Substitutions in a minibinder against RecX

The target is the regulatory protein RecX from Gammaproteobacteria.

Target sequence: MKISNSSQQVQTEHLQEIKQIKKECLRLLTRRDHSRKEMQDKLAVKGYNLSQVSQVIDELTRQSWQDDTRYAESYARMRSHKGFGPVRIAFELRQQGIAADVVEKIVYSTPDDWAALLAQVYSKKYPRAGAIDSDERAKRFRFLLQRGFSSAMITDLFNHTLNP

Starting binder sequence: EEEDEDLDDQPKSPLFQAVMNGDVQALAERLKDALEGDVSRDELLAVVKRAEAAALRRKAAGENMPPPVTLEEAIAIFESLDEEEQ

Folding the sequences together gives this model.
Amino acid sequence: MKISNSSQQVQTEHLQEIKQIKKECLRLLTRRDHSRKEMQDKLAVKGYNLSQVSQVIDELTRQSWQDDTRYAESYARMRSHKGFGPVRIAFELRQQGIAADVVEKIVYSTPDDWAALLAQVYSKKYPRAGAIDSDERAKRFRFLLQRGFSSAMITDLFNHTLNP
Amino acid sequence: EEEDEDLDDQPKSPLFQAVMNGDVQALAERLKDALEGDVSRDELLAVVKRAEAAALRRKAAGENMPPPVTLEEAIAIFESLDEEEQ
């Protein structure tokens, strides 16, 4: 059977939209890395067909232009340099659509580095040594929790720093 | 449209990462794709300059970084891509 004129017109419009989606995606990815979810959301706001967006992102993933694992590694490195801990970074990555197994691998692959970062964040914020009362200890504990360090990590830090 | 993002507070682009890793072939492939996607040469060179500077800062801070792709190497890649189009 021959393809009708309506089928050719739909196919041509389909290919033109895919080309435009790819150009938009490359502009985004040139400026910075993106998660798959972030790209889908940005293109949806512009009104592109989500099935076609997913098709284009799949192609760009095969070309390593888009890669959620690479995105998550870069994000975690940047956030840790700003003094944020693994619990907060893991939460933020999950909110950006990064799969749980990817988040776990990235965040918990270097536990000694997180303990060192916690000590660095603490000493920078609280540079003076000395005994502190329970109210100040609780205030510091909450600060480090908000930075994204686990209760177990903070307790271990305090045992080695405050209770010699 | 939103104002410009603070790109230093964002995950680095694949072009940026190719420069930081010293991967000339990956950078050449990225530049070719971006030019075909109508990304300007000036924007691409700005990414290269930022990435080279970032790699040198991390090396000076004691990180074990490979030598980045230099701006001169990136310009040579652009010249090579222009010759392919002729």

All structures and binding effects described here are predicted by computation, and none has been measured in a laboratory.

Step 1. What does Ser13Leu do in a loop of the starting binder, our first template?

Prediction: It ranks worse. Ser13 hydrogen bonds to the backbone of RecX Thr30, which a leucine side chain cannot do. Leucine rests against RecX Arg32 and Asp33, the binder shifts, and its Asp9, Gln10 and Pro11 lose polar contacts. The small hydroxyl probably helps position the loop.

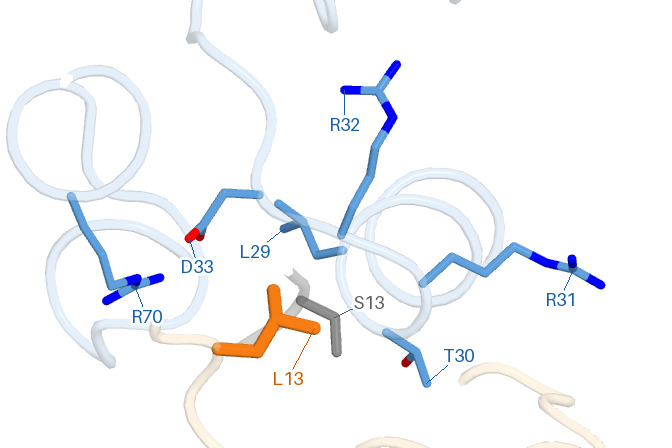
Ser13Leu near RecX Thr30, Arg32 and Asp33, with the old side chain gray, the new one orange and target residues blue. In every panel, a dashed line is a polar contact in that particular model; the text follows the consensus of the predictions, so the two can differ.

Step 2. How do Pro11Leu and Ser13Tyr fare together?

Prediction: They come out far behind, with no reliable binding arrangement. In the template, Pro11 lies against RecX Tyr71 and Tyr75 and shares a backbone hydrogen bond with RecX Asp33. Either larger side chain could disturb this loop.

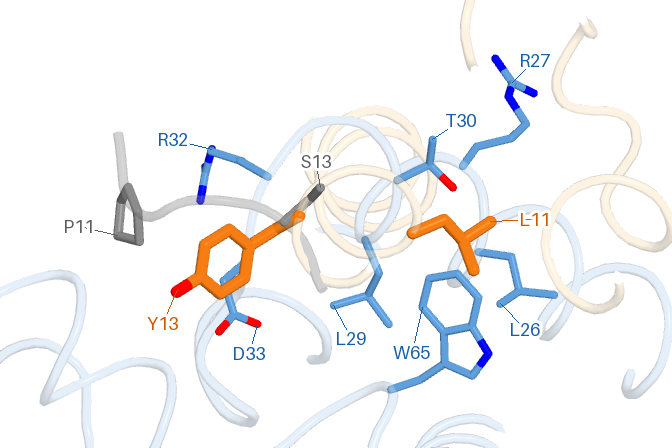
Pro11Leu and Ser13Tyr overlaid on the template's pose, near RecX Thr30, Arg32 and Asp33.

Step 3. What about Pro11Val alone?

Prediction: It ranks far worse, and the binder cannot be placed with confidence. Valine is also compact and nonpolar, so the loop may need proline's ring to shape its backbone against the target's tyrosines.

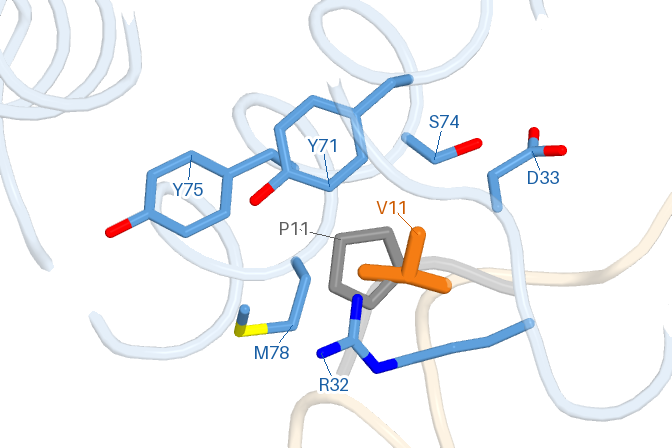
Pro11Val beside RecX Asp33, Tyr71 and Tyr75.

Step 4. What follows from Phe16Ile in the binder's first helix?

Prediction: The modelled interface improves. Phenylalanine has no consistent target contact, whereas isoleucine meets RecX Arg31. Binder Pro11 also reaches target Met78, Ser13 bonds to the backbone of target Leu29, and Leu44 meets target Thr30, although Pro14 leaves target Trp65. The smaller, branched side chain may let the surfaces settle together. This variant becomes the template.

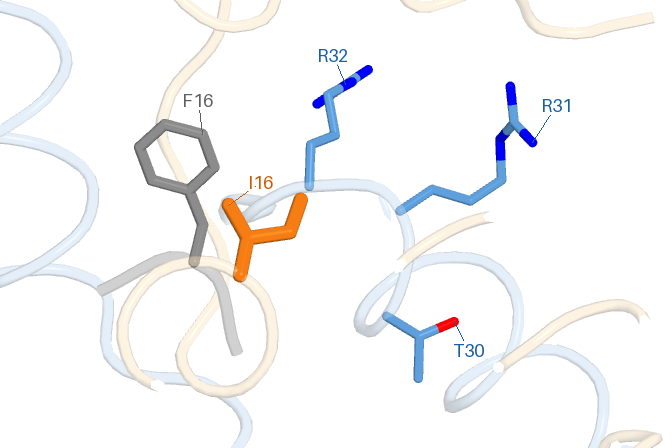
Phe16Ile beside RecX Thr30, Arg31 and Arg32.

Step 5. How does Leu44Tyr in the third helix compare?

Prediction: It ranks far worse. Leucine touches RecX Thr30, but tyrosine meets RecX Trp65 in a shifted complex, and the recently gained contacts of binder Pro11 and Ser13 disappear. The ring may be too large for the original fit.

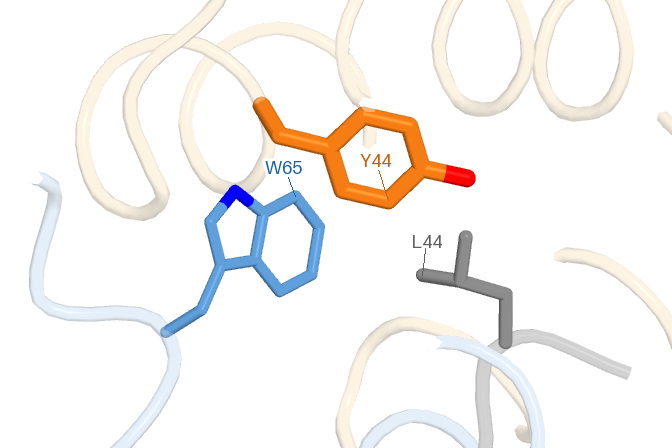
Leu44Tyr near RecX Trp65, with the template overlaid on the new pose.

Step 6. What does Val47Arg do in the same helix?

Prediction: It is strongly deleterious. Valine sits against RecX Thr30 and Arg31, while the variant has no dependable pose. A long, positive side chain probably suits neither the space nor the neighboring target arginine.

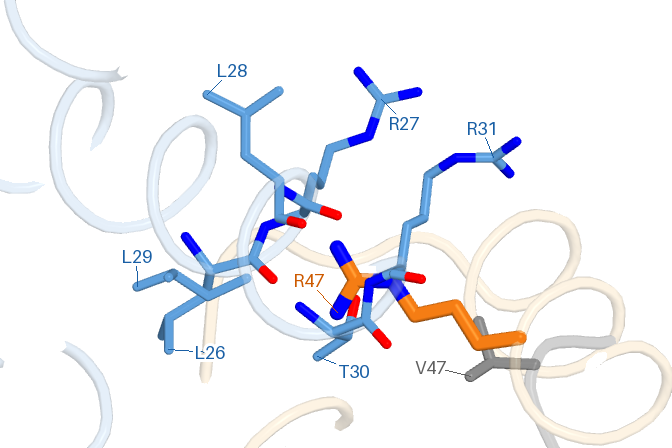
Val47Arg overlaid on the template's pose, near RecX Thr30 and Arg31.

Step 7. What happens with Lys12Gln in the loop and Ala34Leu in the second helix?

Prediction: The modelled interface deteriorates sharply. Both original residues only graze the target. Gln12 now makes a backbone hydrogen bond to RecX Ser74, and Leu34 presses against RecX Leu26 and Trp65. However, binder Leu15, Leu44 and Val47 lose their respective contacts with target Trp65, Thr30 and Arg31. The local gains seem to cost packing elsewhere, though neither substitution is isolated.

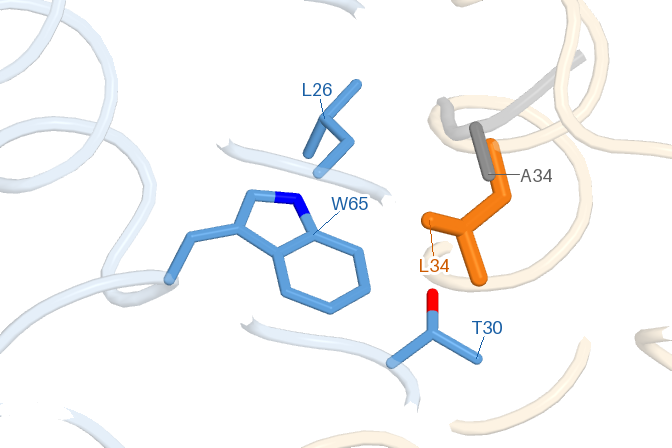
Ala34Leu beside RecX Leu26, Thr30 and Trp65.

Step 8. Where do Ile16Ala and Arg50Ala, in the first and third helices, leave the design?

Prediction: It falls far behind, without a trustworthy pose. Ile16 rests on RecX Arg31, which Arg50 only brushes. Losing the isoleucine's packing is a plausible cause, but the effects cannot be separated.

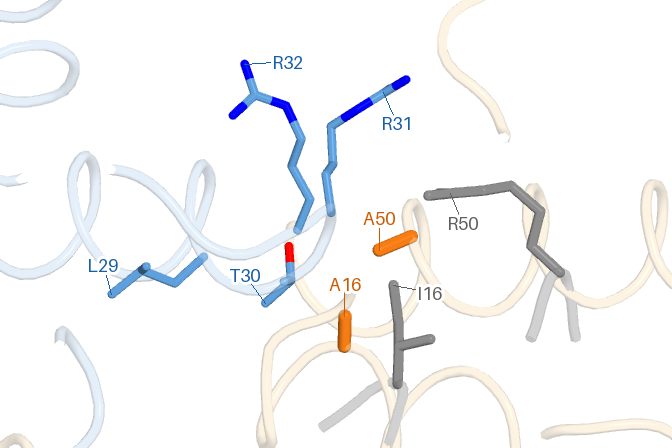
Ile16Ala and Arg50Ala near RecX Thr30, Arg31 and Arg32.

Step 9. How does Ala34Ile fare by itself?

Prediction: It ranks far worse and yields no convincing complex. Alanine lightly touches RecX Leu26, Thr30 and Trp65, apparently in a space too tight for a branched side chain.

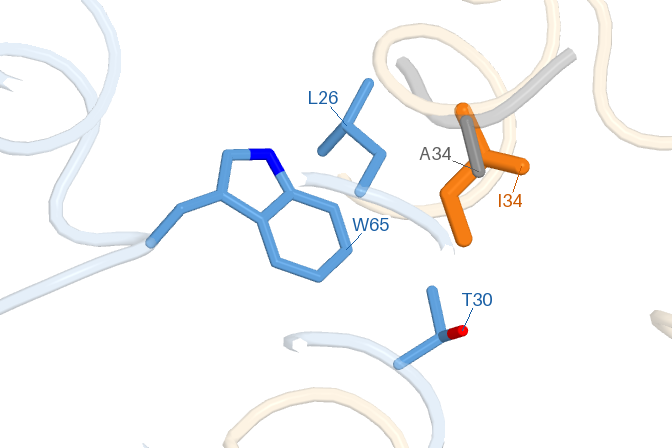
Ala34Ile overlaid on the template's pose, near RecX Leu26, Thr30 and Trp65.

Step 10. What is the effect of Pro14Glu in the first helix?

Prediction: It is strongly deleterious, leaving the binder's placement uncertain. Proline lies against RecX Arg70. Glutamate could in principle pair with that charge, but proline's shape and rigidity seem to matter more.

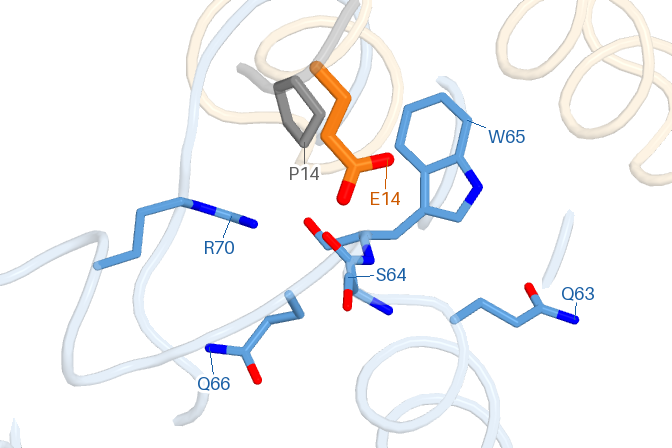
Pro14Glu overlaid on the template's pose, near RecX Trp65 and Arg70.

Step 11. What comes of Asp33Ser in the binder's second helix?

Prediction: It comes out ahead and is carried into the template. Both aspartate and serine hydrogen bond to RecX Trp65 and rest against it, so the contacts do not explain the gain. Possibly a neutral hydroxyl is less costly to shield from water.

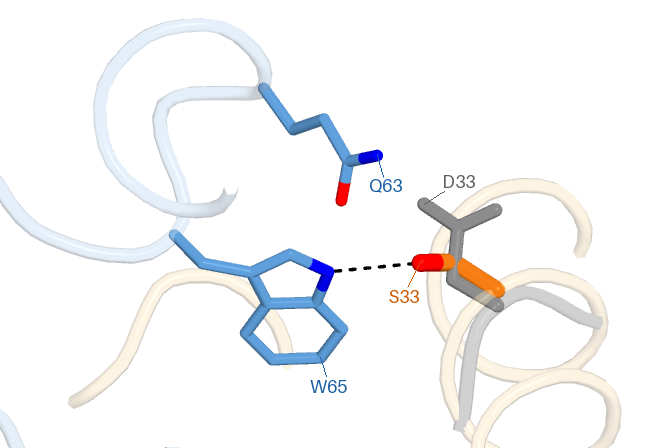
Binder Asp33Ser beside RecX Gln63 and Trp65.

Step 12. How do Asp9Gly in the loop and Arg30Tyr in the second helix compare?

Prediction: The pair ranks far worse, with no reliable pose. In the template, Asp9 forms a salt bridge with RecX Lys82, while Arg30 bonds to the backbone of RecX Gln63 and Ser64 and lies against its Trp65. Losing either set of interactions could be responsible.

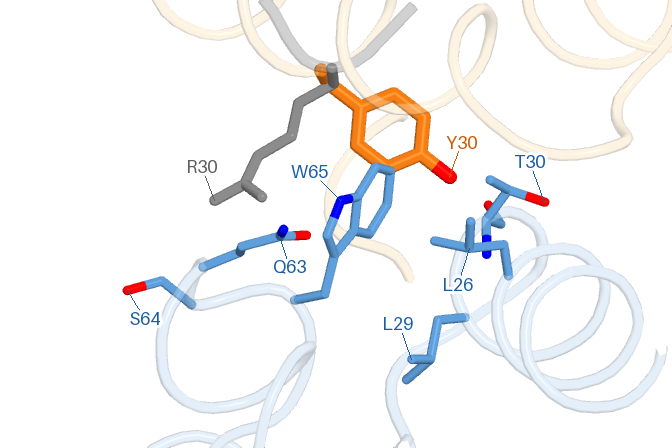
Arg30Tyr overlaid on the template's pose, near RecX Gln63, Ser64 and Trp65.

Step 13. What about Leu7Phe in the loop with Leu15Ala in the first helix?

Prediction: They come out far behind, and no binding arrangement is well supported. Leu7 only skims RecX Arg31, whereas Leu15 nestles against RecX Thr30 and Trp65. Alanine may leave a gap there, although the phenylalanine could also contribute.

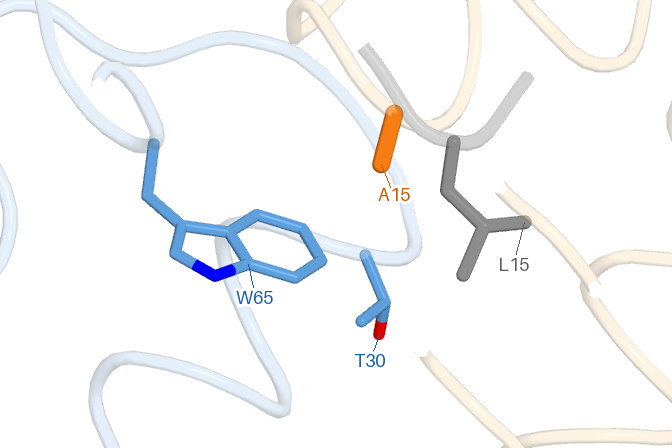
Leu15Ala overlaid on the template's pose, near RecX Thr30 and Trp65.

Step 14. What does Asp4Pro do near the binder's amino terminus?

Prediction: It is about neutral, and the template stays. Aspartate forms a salt bridge with RecX Arg31, while proline makes no lasting contact. This loop's charge pair seems to add little, perhaps because water competes for it.

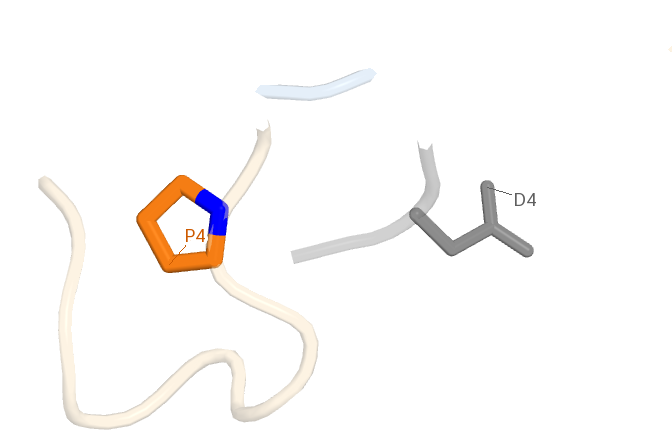
Asp4Pro with the template overlaid on the new pose and no target residue near enough to show.

Step 15. How do the loop substitutions Gln10Tyr and Asp38Gly fare together?

Prediction: They rank better, and both enter the template. Tyrosine gives up glutamine's hydrogen bond to RecX Arg32 but still lies against it, a setting that often suits an aromatic ring. Gly38, like the aspartate, only grazes RecX Lys23. Elsewhere, binder Glu5 gains packing against target Arg32, Asp8 a backbone hydrogen bond to target Lys82, and Pro11 contact with target Ser74. Neither substitution can be credited alone.

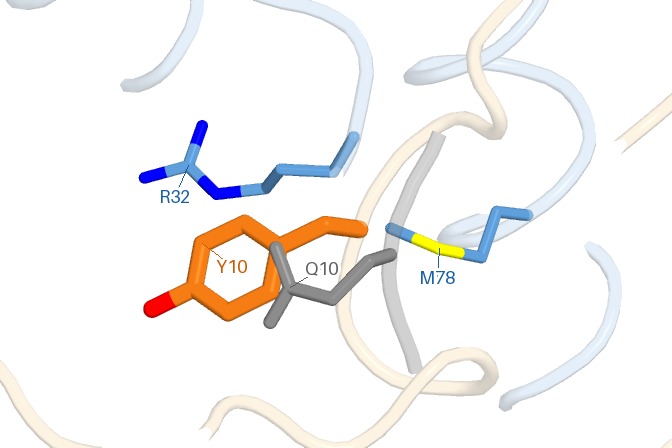
Gln10Tyr beside RecX Arg32 and Met78.

Step 16. What follows from Tyr10Glu with Ala34Tyr?

Prediction: The modelled interface deteriorates greatly. Glu10 still touches RecX Arg32, and Tyr34 extends alanine's contact with RecX Trp65 to target Leu26 and Thr30. Yet binder Glu5 loses its packing and salt bridge with target Arg32, and Asp8 its bond to target Lys82. Crowding at binder position 34 would fit the leucine and isoleucine results, but Glu10 may share the blame.

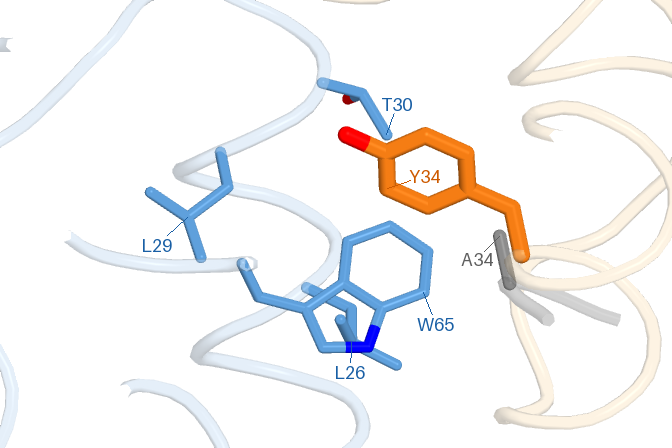
Ala34Tyr beside RecX Leu26, Thr30 and Trp65.

Step 17. What is the effect of Glu5Gly in the amino-terminal loop?

Prediction: It ranks about the same and is not kept. Glutamate lies against RecX Arg32 and pairs with its charge, whereas glycine has no persistent contact. That interaction appears dispensable.

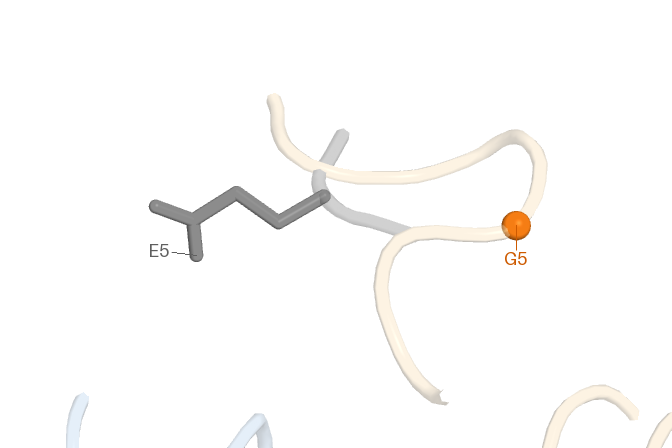
Glu5Gly with the template overlaid on the new pose and no target residue near enough to show.

The best design overall is the template from step 15, carrying Gln10Tyr, Phe16Ile, Asp33Ser and Asp38Gly. It ranks far better than the start, and its interface is predicted with confidence.

Final binder sequence: EEEDEDLDDYPKSPLIQAVMNGDVQALAERLKSALEGGVSRDELLAVVKRAEAAALRRKAAGENMPPPVTLEEAIAIFESLDEEEQ

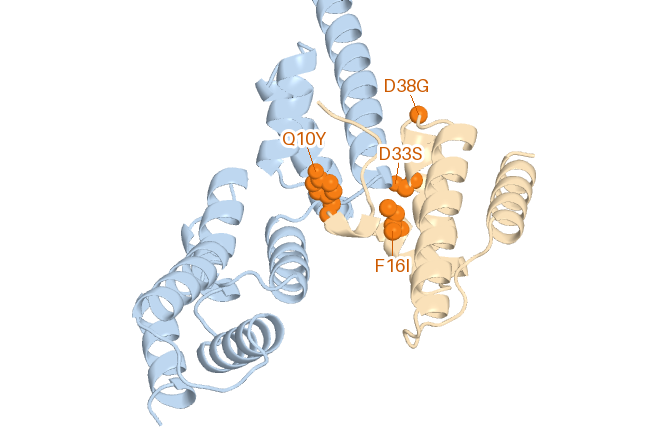
The final complex, with RecX pale blue, the binder pale orange and side chains that differ from the start as orange spheres.

Against RecX, the predictions favor a precisely shaped binder loop leading into the first helix. Pro11 fits against target Tyr71, Tyr75 and Met78, the small hydroxyl of Ser13 bonds to the backbone of target Leu29 and Thr30, and Pro14 meets target Trp65 and Arg70. Binder Tyr10, against target Arg32, is favored in combination with Gly38.

Around RecX Thr30 and Arg31, they favor medium-sized aliphatic side chains: the binder's Leu15, Ile16, Leu44 and Val47. Beside RecX Trp65, they favor a small, neutral hydrogen-bonding residue at binder position 33 and alanine at 34. Binder Asp9 and Arg30 appear worth keeping, though they are only tested together.

The predictions argue against replacing binder Pro11 or Pro14, or adding bulk at binder positions 13, 34, 44 and 47, even where it creates new local contacts. The salt bridge from either binder Asp4 or Glu5 can be given up with little predicted effect.